The target was a bacterial propionate CoA-transferase, or possibly one domain of it: MASPHQFSYFQAGGFDCSLLSFLEIGQDGSVNVSRLAATPHRTAGAGGFVDITSRAKRIIFSGNFNAGAKMHIENGKLVIDKEGKIAKIVPQVSQVSFSGRKAAQTGQDITYVTERCVMKLLEGQLTVTEIAPGIDLQRDIIAQASGALHVAPNLKTMDAVLFHDSPMGLKL

The starting binder was a nanobody (VHH) of 113 residues: QVQLQESGGGLVQPGGSLRLSCAASGTDPRLTSPGWYRQAPGKERELVASISSSGKITYAESVEGRFTISRDNVKNTLYLQMNSLKPEDTAMYYCRDAYRNSWGQGTQVTVSS

The two are predicted to dock like this:
Amino acid sequence: MASPHQFSYFQAGGFDCSLLSFLEIGQDGSVNVSRLAATPHRTAGAGGFVDITSRAKRIIFSGNFNAGAKMHIENGKLVIDKEGKIAKIVPQVSQVSFSGRKAAQTGQDITYVTERCVMKLLEGQLTVTEIAPGIDLQRDIIAQASGALHVAPNLKTMDAVLFHDSPMGLKL
Amino acid sequence: QVQLQESGGGLVQPGGSLRLSCAASGTDPRLTSPGWYRQAPGKERELVASISSSGKITYAESVEGRFTISRDNVKNTLYLQMNSLKPEDTAMYYCRDAYRNSWGQGTQVTVSS
């Protein structure tokens, strides 16, 4: 059955926020998106994915940190049972659906959320700003990314309430 | 939280100078990744200058050598010294802290004879 928490995250992002999934995130913040969030199209006078991302004051990309990991939540902490083998944080995305370089130039508000961490685009560089409780920065994030990741000087822990009683997919 | 307030904009002749200020206030007024952006009418907002969290300074190519970004961490204030102003520098100038994605309201700079 569908998780009610997934629906709640989407509604929190209403008119001022776009929630999108990602297949890959590049070290310059570029994104190769899945089509799960919306189907882009252009017809006369029609809106769509392009209109949403162009007009959104805030964009949130969400998805799993890598592919193939198995994990669970224990006492408000994320525990990785089996590490994934396919990196989704890469040096350069295989297809650019969203340009990180353009976003940096215009100062667009972009947040990248995974079950392990929250990242921002700071001075053109993908930067870890929060980590999940139970996650080791070096072992579980830096070592597991294929592309370079910067770390914010005042790194925070993600809110522990996100790690209660439900699978942490971060498919907002 | 941080609130940003720009000041120092105005009308100036080509070749003139202006100094913009951005005062940070609020419960946590520290600036982590501060920068200046500008937006001219009908154009996209663009980065002018920024200071990274490590202190590295970046300038847009169009302003390098003419503009100087600086900050005062005691006063929690960001500055932009703008020299040799040109008509194409006419824009609304915004202060931002990229780490928090906090923006000021903007200050207008108009370079015209």

Residues are numbered sequentially along each chain, not by an antibody scheme. All structures and binding outcomes here are model predictions, not experimental findings.

The site on the target ran from a helix (Lys102 to Thr106) through a loop at Gly107 to strands bearing Asp109, Leu122, Gln125, Thr127 and Thr129. Other loops contributed Glu123, His150, Pro153 and Asn154.

The binder's framework met the helical end. Its Glu44 formed a salt bridge with the target's Lys102, its Arg45 and Leu47 hydrogen-bonded to the target backbone, and its Tyr37 and Trp103 lay against the target's Gly107. CDR2 reached the target's Glu123 and Pro153, while CDR3 stretched from Gly107 to Asn154.

## Step 1: S52H and S53D

In the binder's CDR2, Ser52 rested on the target's Glu123 and Ser53 on its Pro153. With S52H and S53D, the design ranked far better, and both edits were kept.

His52 lay against the target's Leu122, Gln125 and His150 and hydrogen-bonded to Thr127, while Asp53 stayed on Pro153. The binder's Tyr37 gained a hydrogen bond to the target's Glu123, which its Ser50 now touched too. A ring offering both a flat face and polar nitrogens plausibly suited this mixed surface, though the two edits were not separated.

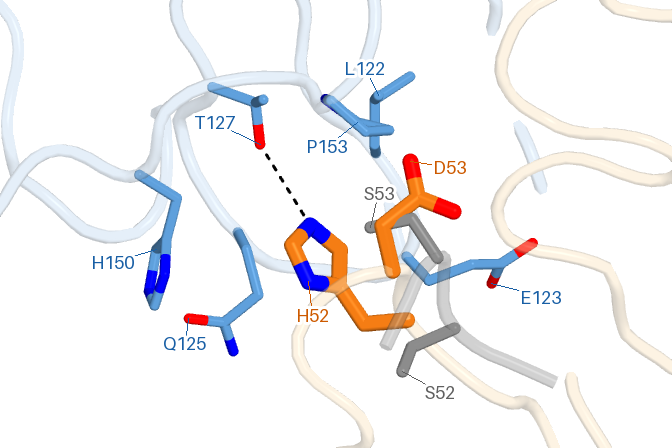
S52H and S53D near the target's Leu122, Gln125, Thr127, His150 and Pro153, with old side chains gray, new ones orange and target residues blue. These views use one predicted model apiece and draw its polar contacts as dashes; the description keeps to bonds found in a majority of the models.

## Step 2: S50N, A98I and N101Y

S50N changed a CDR2 serine touching the target's Glu123. In CDR3, A98I replaced an alanine against the target's Leu122 and Glu123, and N101Y an asparagine hydrogen-bonded to its Asp109. The result ranked far worse.

The binder shifted. Tyr101 spread over the target's Asp109, Lys120 and Leu122 without the hydrogen bond, and Ile98 kept only Leu122. Asn50 hardly reached Glu123, and the binder's Tyr37 lost it. Three larger side chains may have crowded the binder out of position.

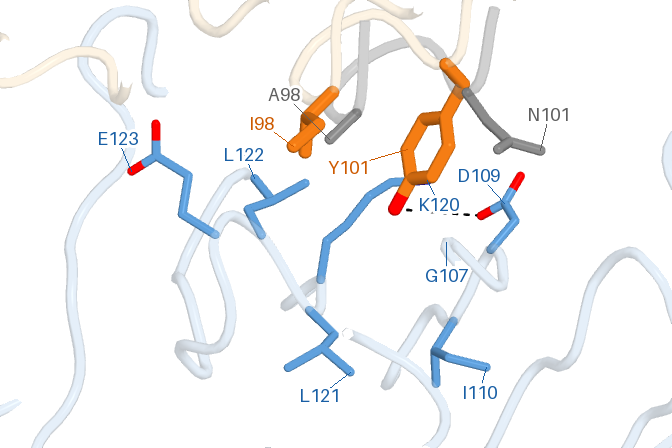
N101Y and A98I beside the target's Asp109, Lys120, Leu122 and Glu123.

## Step 3: H52N, D53L and K56S

H52N removed the ring bonded to the target's Thr127, D53L replaced the aspartate on its Pro153, and K56S shortened a CDR2 lysine that grazed its Gln125. This combination ranked worse than the best design so far.

Asn52 touched only Gln125, Leu53 lay on Thr127, and Ser56 had no lasting contact. Asparagine probably could not cover the surface that histidine had.

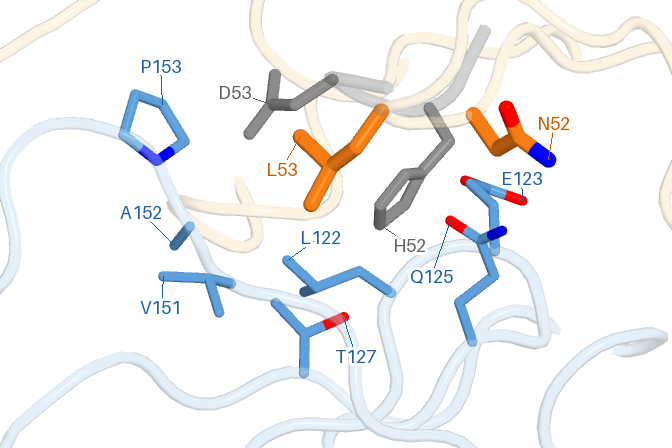
H52N and D53L with the target's Leu122, Gln125, Thr127 and Pro153.

## Step 4: S50G and D53E

S50G removed the side chain against the target's Glu123, and D53E lengthened the one on its Pro153. The pair ranked far worse.

Glu53 gained a hydrogen bond to the backbone of the target's Ala152. However, Gly50 scarcely met Glu123, and the binder's Tyr37, Arg96 and Ala98 all lost contacts with that glutamate, including Arg96's salt bridge. One new bond apparently did not repay a loosened central cluster.

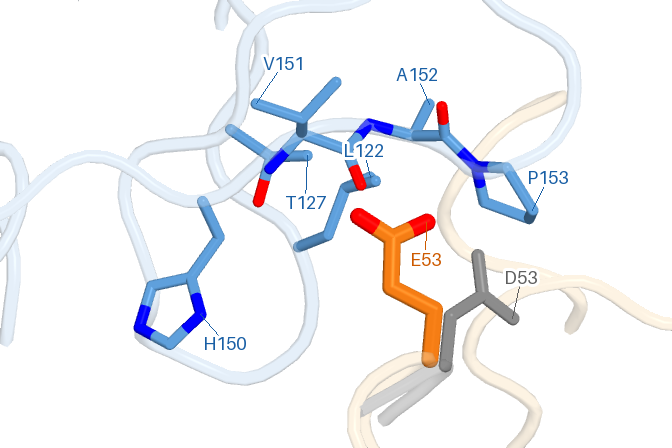
D53E near the target's Ala152 and Pro153.

## Step 5: S50T and S54D

S50T added a methyl group beside the target's Glu123, and S54D put a charge on a CDR2 position that brushed its His150. The variant ranked far worse.

No reliable pose emerged, so there were no contacts to interpret. A branched residue may have fitted poorly at position 50, but either edit could have been responsible.

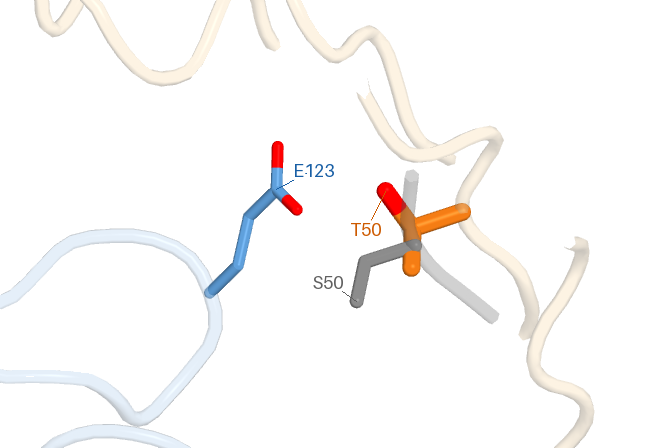
S50T next to the target's Glu123.

## Step 6: G35H and D53Y

The binder's Gly35, in CDR1, was just within reach of the target's Glu123, and Asp53 sat on Pro153. Introducing G35H and D53Y gave a design that ranked far worse.

The model could not place it with confidence. Two new rings, one where there had been no side chain, may have needed more room than was available.

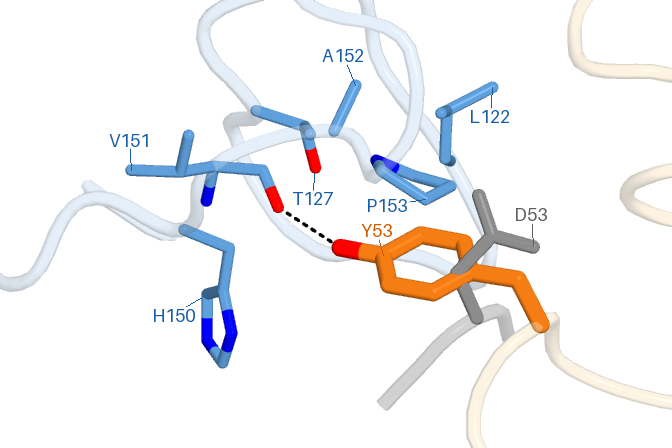
D53Y with the target's His150, Ala152 and Pro153.

## Step 7: S50A and H52N

S50A took the hydroxyl from the serine on the target's Glu123, and H52N again replaced the ring spanning its Leu122, Gln125, Thr127 and His150. Together they ranked far worse.

Ala50 still touched Glu123, but the binder's Tyr37 no longer packed there. Asn52 met only Gln125, now with a hydrogen bond. The drop exceeded that of step 3, which shared H52N, hinting that the serine's hydroxyl mattered beside the carboxylate.

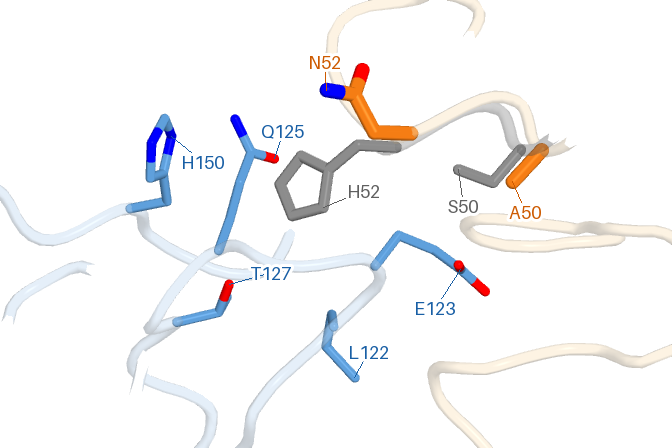
H52N and S50A among the target's Leu122, Glu123, Gln125, Thr127 and His150.

## Step 8: R30G

R30G removed a CDR1 arginine that only skimmed the target's Asn154. The ranking stayed about the same, and the edit was not kept.

Gly30 made no stable contact. The arginine had apparently contributed little at this edge of the site.

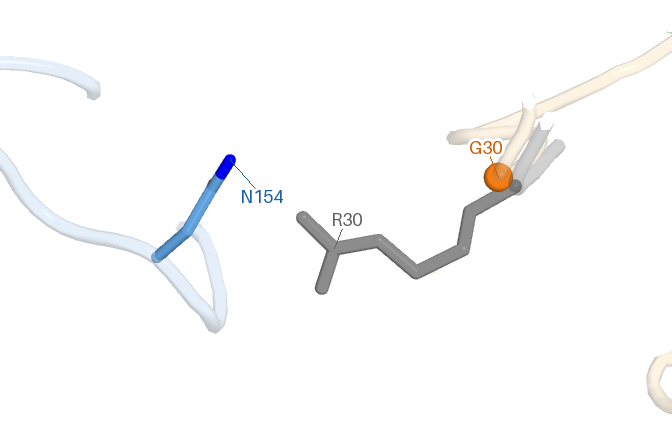
R30G near the target's Asn154.

## Step 9: P34T

P34T replaced a CDR1 proline in marginal contact with the target's Glu123. It ranked better and joined the best design so far.

Thr34 was just as marginal, but the binder's neighboring Ser33 now rested on the target's Leu122. The benefit was probably indirect: proline restricts the backbone, and removing it may have let the loop settle closer.

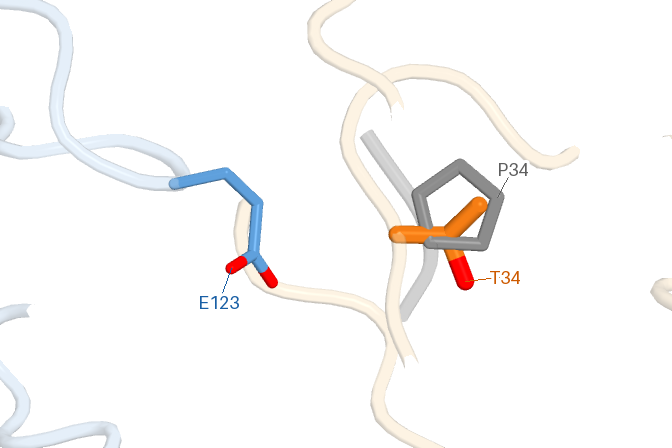
P34T beside the target's Glu123.

## Step 10: T32D, D53S and Y99L

T32D changed a CDR1 threonine that grazed the target's Pro153, and D53S restored the original serine against that proline. Y99L replaced the CDR3 tyrosine on the target's Thr129. The trio ranked better, and all three were carried forward.

Asp32 now packed on Pro153, as did Ser53, and Leu99 kept the Thr129 contact. The binder's Asn101 lost its hydrogen bond to the target's Asp109. A second contact on the proline may have helped, though no edit was isolated. Since Asp53 proved dispensable here, His52 became the likelier source of the gain in step 1.

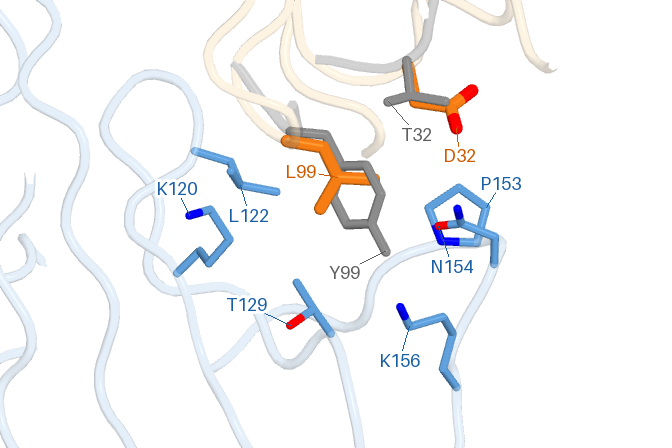
Y99L and T32D with the target's Leu122, Thr129, Pro153 and Asn154.

## Step 11: S50H, A98Y and L99E

S50H and A98Y put rings in place of two small residues touching the target's Glu123, while L99E put a charge where leucine met its Thr129. This design ranked far worse.

It had no dependable pose. Crowding around Glu123 would fit step 2, where positions 50 and 98 also grew, but the new charge could have contributed.

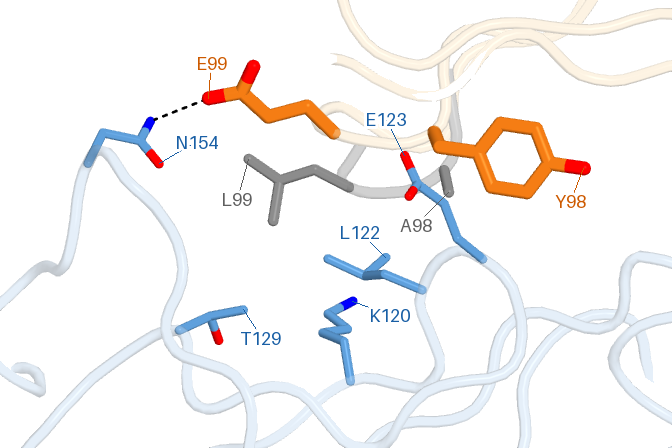
A98Y and L99E near the target's Leu122, Glu123 and Thr129.

## Step 12: T34Y and H52N

T34Y enlarged a residue at the fringe of the target's Glu123, and H52N once more replaced the histidine bonded to its Thr127. The outcome was a worse ranking.

Tyr34 still hardly touched Glu123, and Asn52 retained only Gln125. The binder's Leu99 picked up the target's Leu122, but this apparently did not offset the lost histidine contacts.

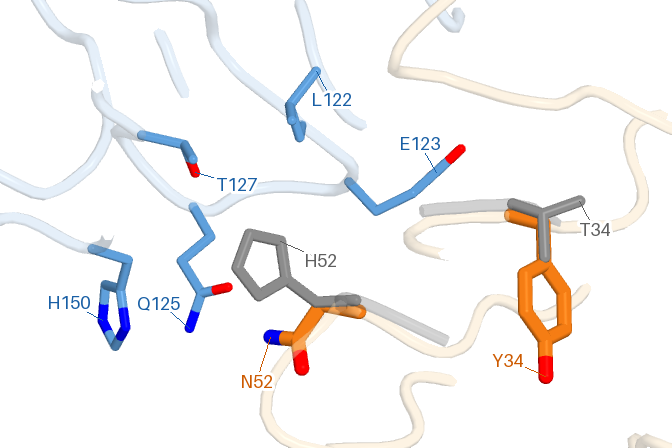
H52N and T34Y with the target's Leu122, Glu123, Gln125, Thr127 and His150.

## Step 13: I51H and L99I

I51H replaced a CDR2 isoleucine that scarcely met the target's Glu123, and L99I moved the branch point of the side chain on its Thr129. The design ranked worse.

His51 made no lasting contact, Ile99 added the target's Leu122, and the binder's Asn101 regained its bond to the target's Asp109. These contacts did not explain the decline. Position 51 usually faces into a nanobody's core, so histidine may have disturbed the support for CDR2.

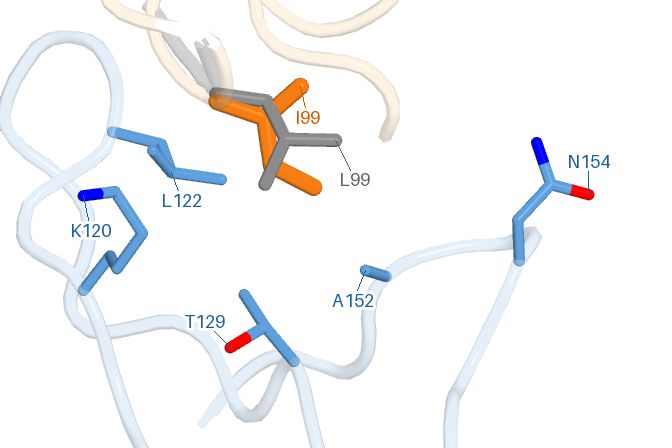
L99I beside the target's Leu122 and Thr129.

## Step 14: K56I and R96L

K56I replaced a lysine now resting on the target's Gln125. R96L replaced the CDR3 arginine that hydrogen-bonded to the backbone of the target's Gly107 and Gln108 and formed a salt bridge with its Glu123. The variant ranked far worse.

Its placement was uncertain. Leucine's side chain could make none of the arginine's polar bonds, making R96L the likelier cause.

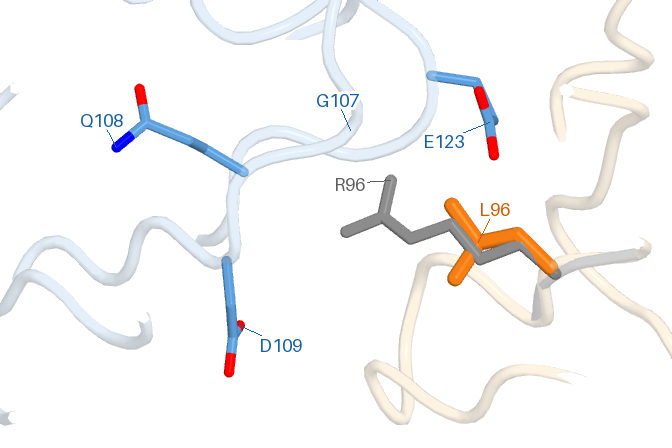
R96L, laid onto the earlier design's pose, with the target's Gly107, Gln108 and Glu123.

## Step 15: T34N

T34N exchanged one small polar residue for another at the margin of the target's Glu123. The ranking was essentially unchanged, so Thr34 stayed.

Asn34 remained peripheral. The binder's Asn101 recovered its bond to the target's Asp109, while its Asp32 lost the target's Pro153. The tie suggested that step 9 owed more to losing proline than to gaining threonine.

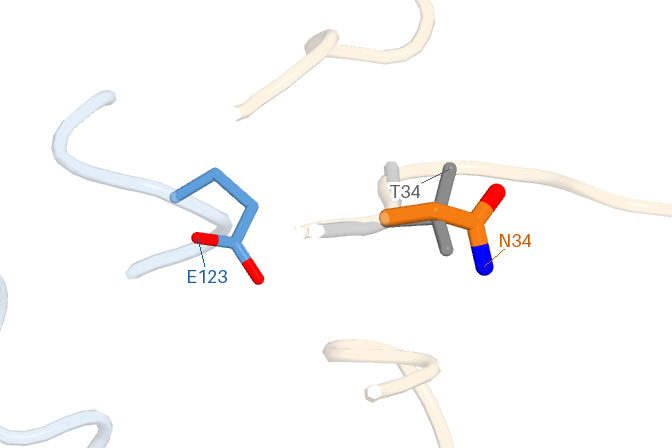
T34N next to the target's Glu123.

## Step 16: H52G and N101K

H52G deleted the ring covering the target's Leu122, Gln125 and His150, and N101K placed a positive charge where asparagine touched its Asp109. The pair ranked far worse.

No trustworthy pose was found. Lysine could in principle pair with aspartate, but any such benefit probably could not replace the histidine's contacts.

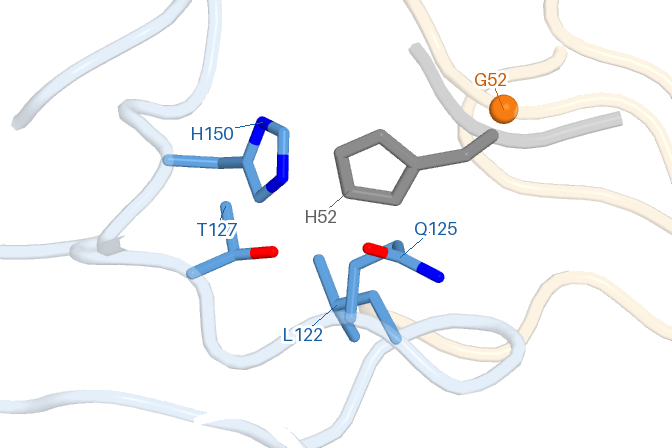
H52G, laid onto the earlier design's pose, with the target's Leu122, Gln125, Thr127 and His150.

## Step 17: R96E and N101H

R96E reversed the charge of the residue paired with the target's Glu123, and N101H put a ring against its Asp109. This variant ranked far worse.

The model did not settle on a pose. Glutamate would be expected to repel Glu123 and could not donate the arginine's hydrogen bonds, although N101H may have played a part.

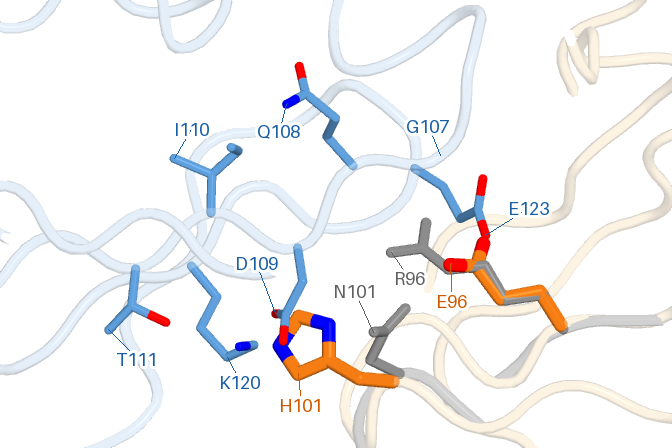
R96E and N101H, laid onto the earlier design's pose, with the target's Gly107, Gln108, Asp109 and Glu123.

## Step 18: R96G

R96G alone removed the side chain linking the target's Gly107 and Gln108 to its Glu123. It ranked far worse.

The binder adopted a different pose, in which Gly96 had no consistent target contact. This single edit isolated the arginine, whose bonds to two separate loops probably fixed the binder's orientation.

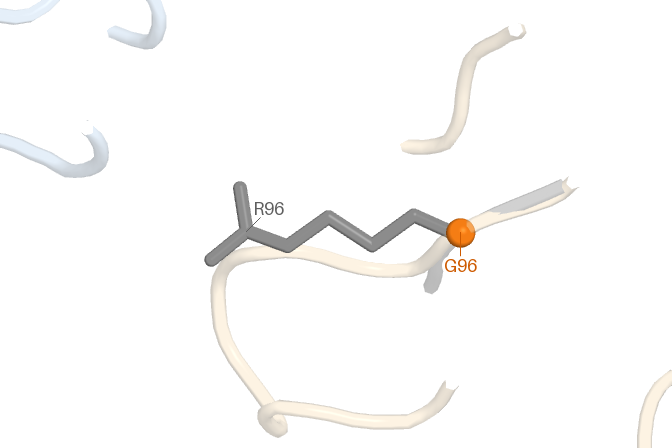
R96G, with the earlier binder laid onto the variant's pose and no target residue close enough to be drawn.

## What the predictions favor

The best design overall came from step 10 and carried T32D, P34T, S52H and Y99L. It ranked far better than the start, with a confidently predicted interface.

Its sequence was: QVQLQESGGGLVQPGGSLRLSCAASGTDPRLDSTGWYRQAPGKERELVASIHSSGKITYAESVEGRFTISRDNVKNTLYLQMNSLKPEDTAMYYCRDALRNSWGQGTQVTVSS

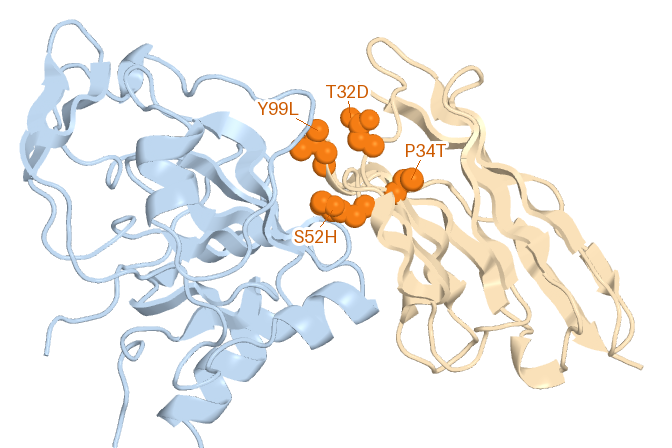
The whole final complex, with the target pale blue, the binder pale orange and side chains that differ from the start as orange spheres.

The predictions favored a binder organized around the target's Glu123. The binder's Arg96 supplied a long, positive side chain that paired with it and bonded to the target backbone at Gly107 and Gln108. Its Tyr37 added a hydrogen bond to the glutamate, and small residues, Ser50 and Ala98, fitted alongside. The binder's His52 covered the target's Leu122, Gln125 and His150 while bonding to Thr127. The framework contacts of its Glu44, Arg45, Leu47 and Trp103 at the helical end persisted but were never edited.

The edges were more tolerant. The binder's position 34 did well with a small polar residue instead of proline, and position 30 accepted glycine. Its Asp32 and Ser53 on the target's Pro153, and its Leu99 on the target's Thr129, were favored as a group.

The predictions argued against replacing the binder's Arg96, shrinking His52, changing Ser50 or Asn101, and adding bulk at positions 35 or 98. Of these, only the loss of Arg96 was tested alone. Extra peripheral contacts did not improve predicted binding when the central ones were lost.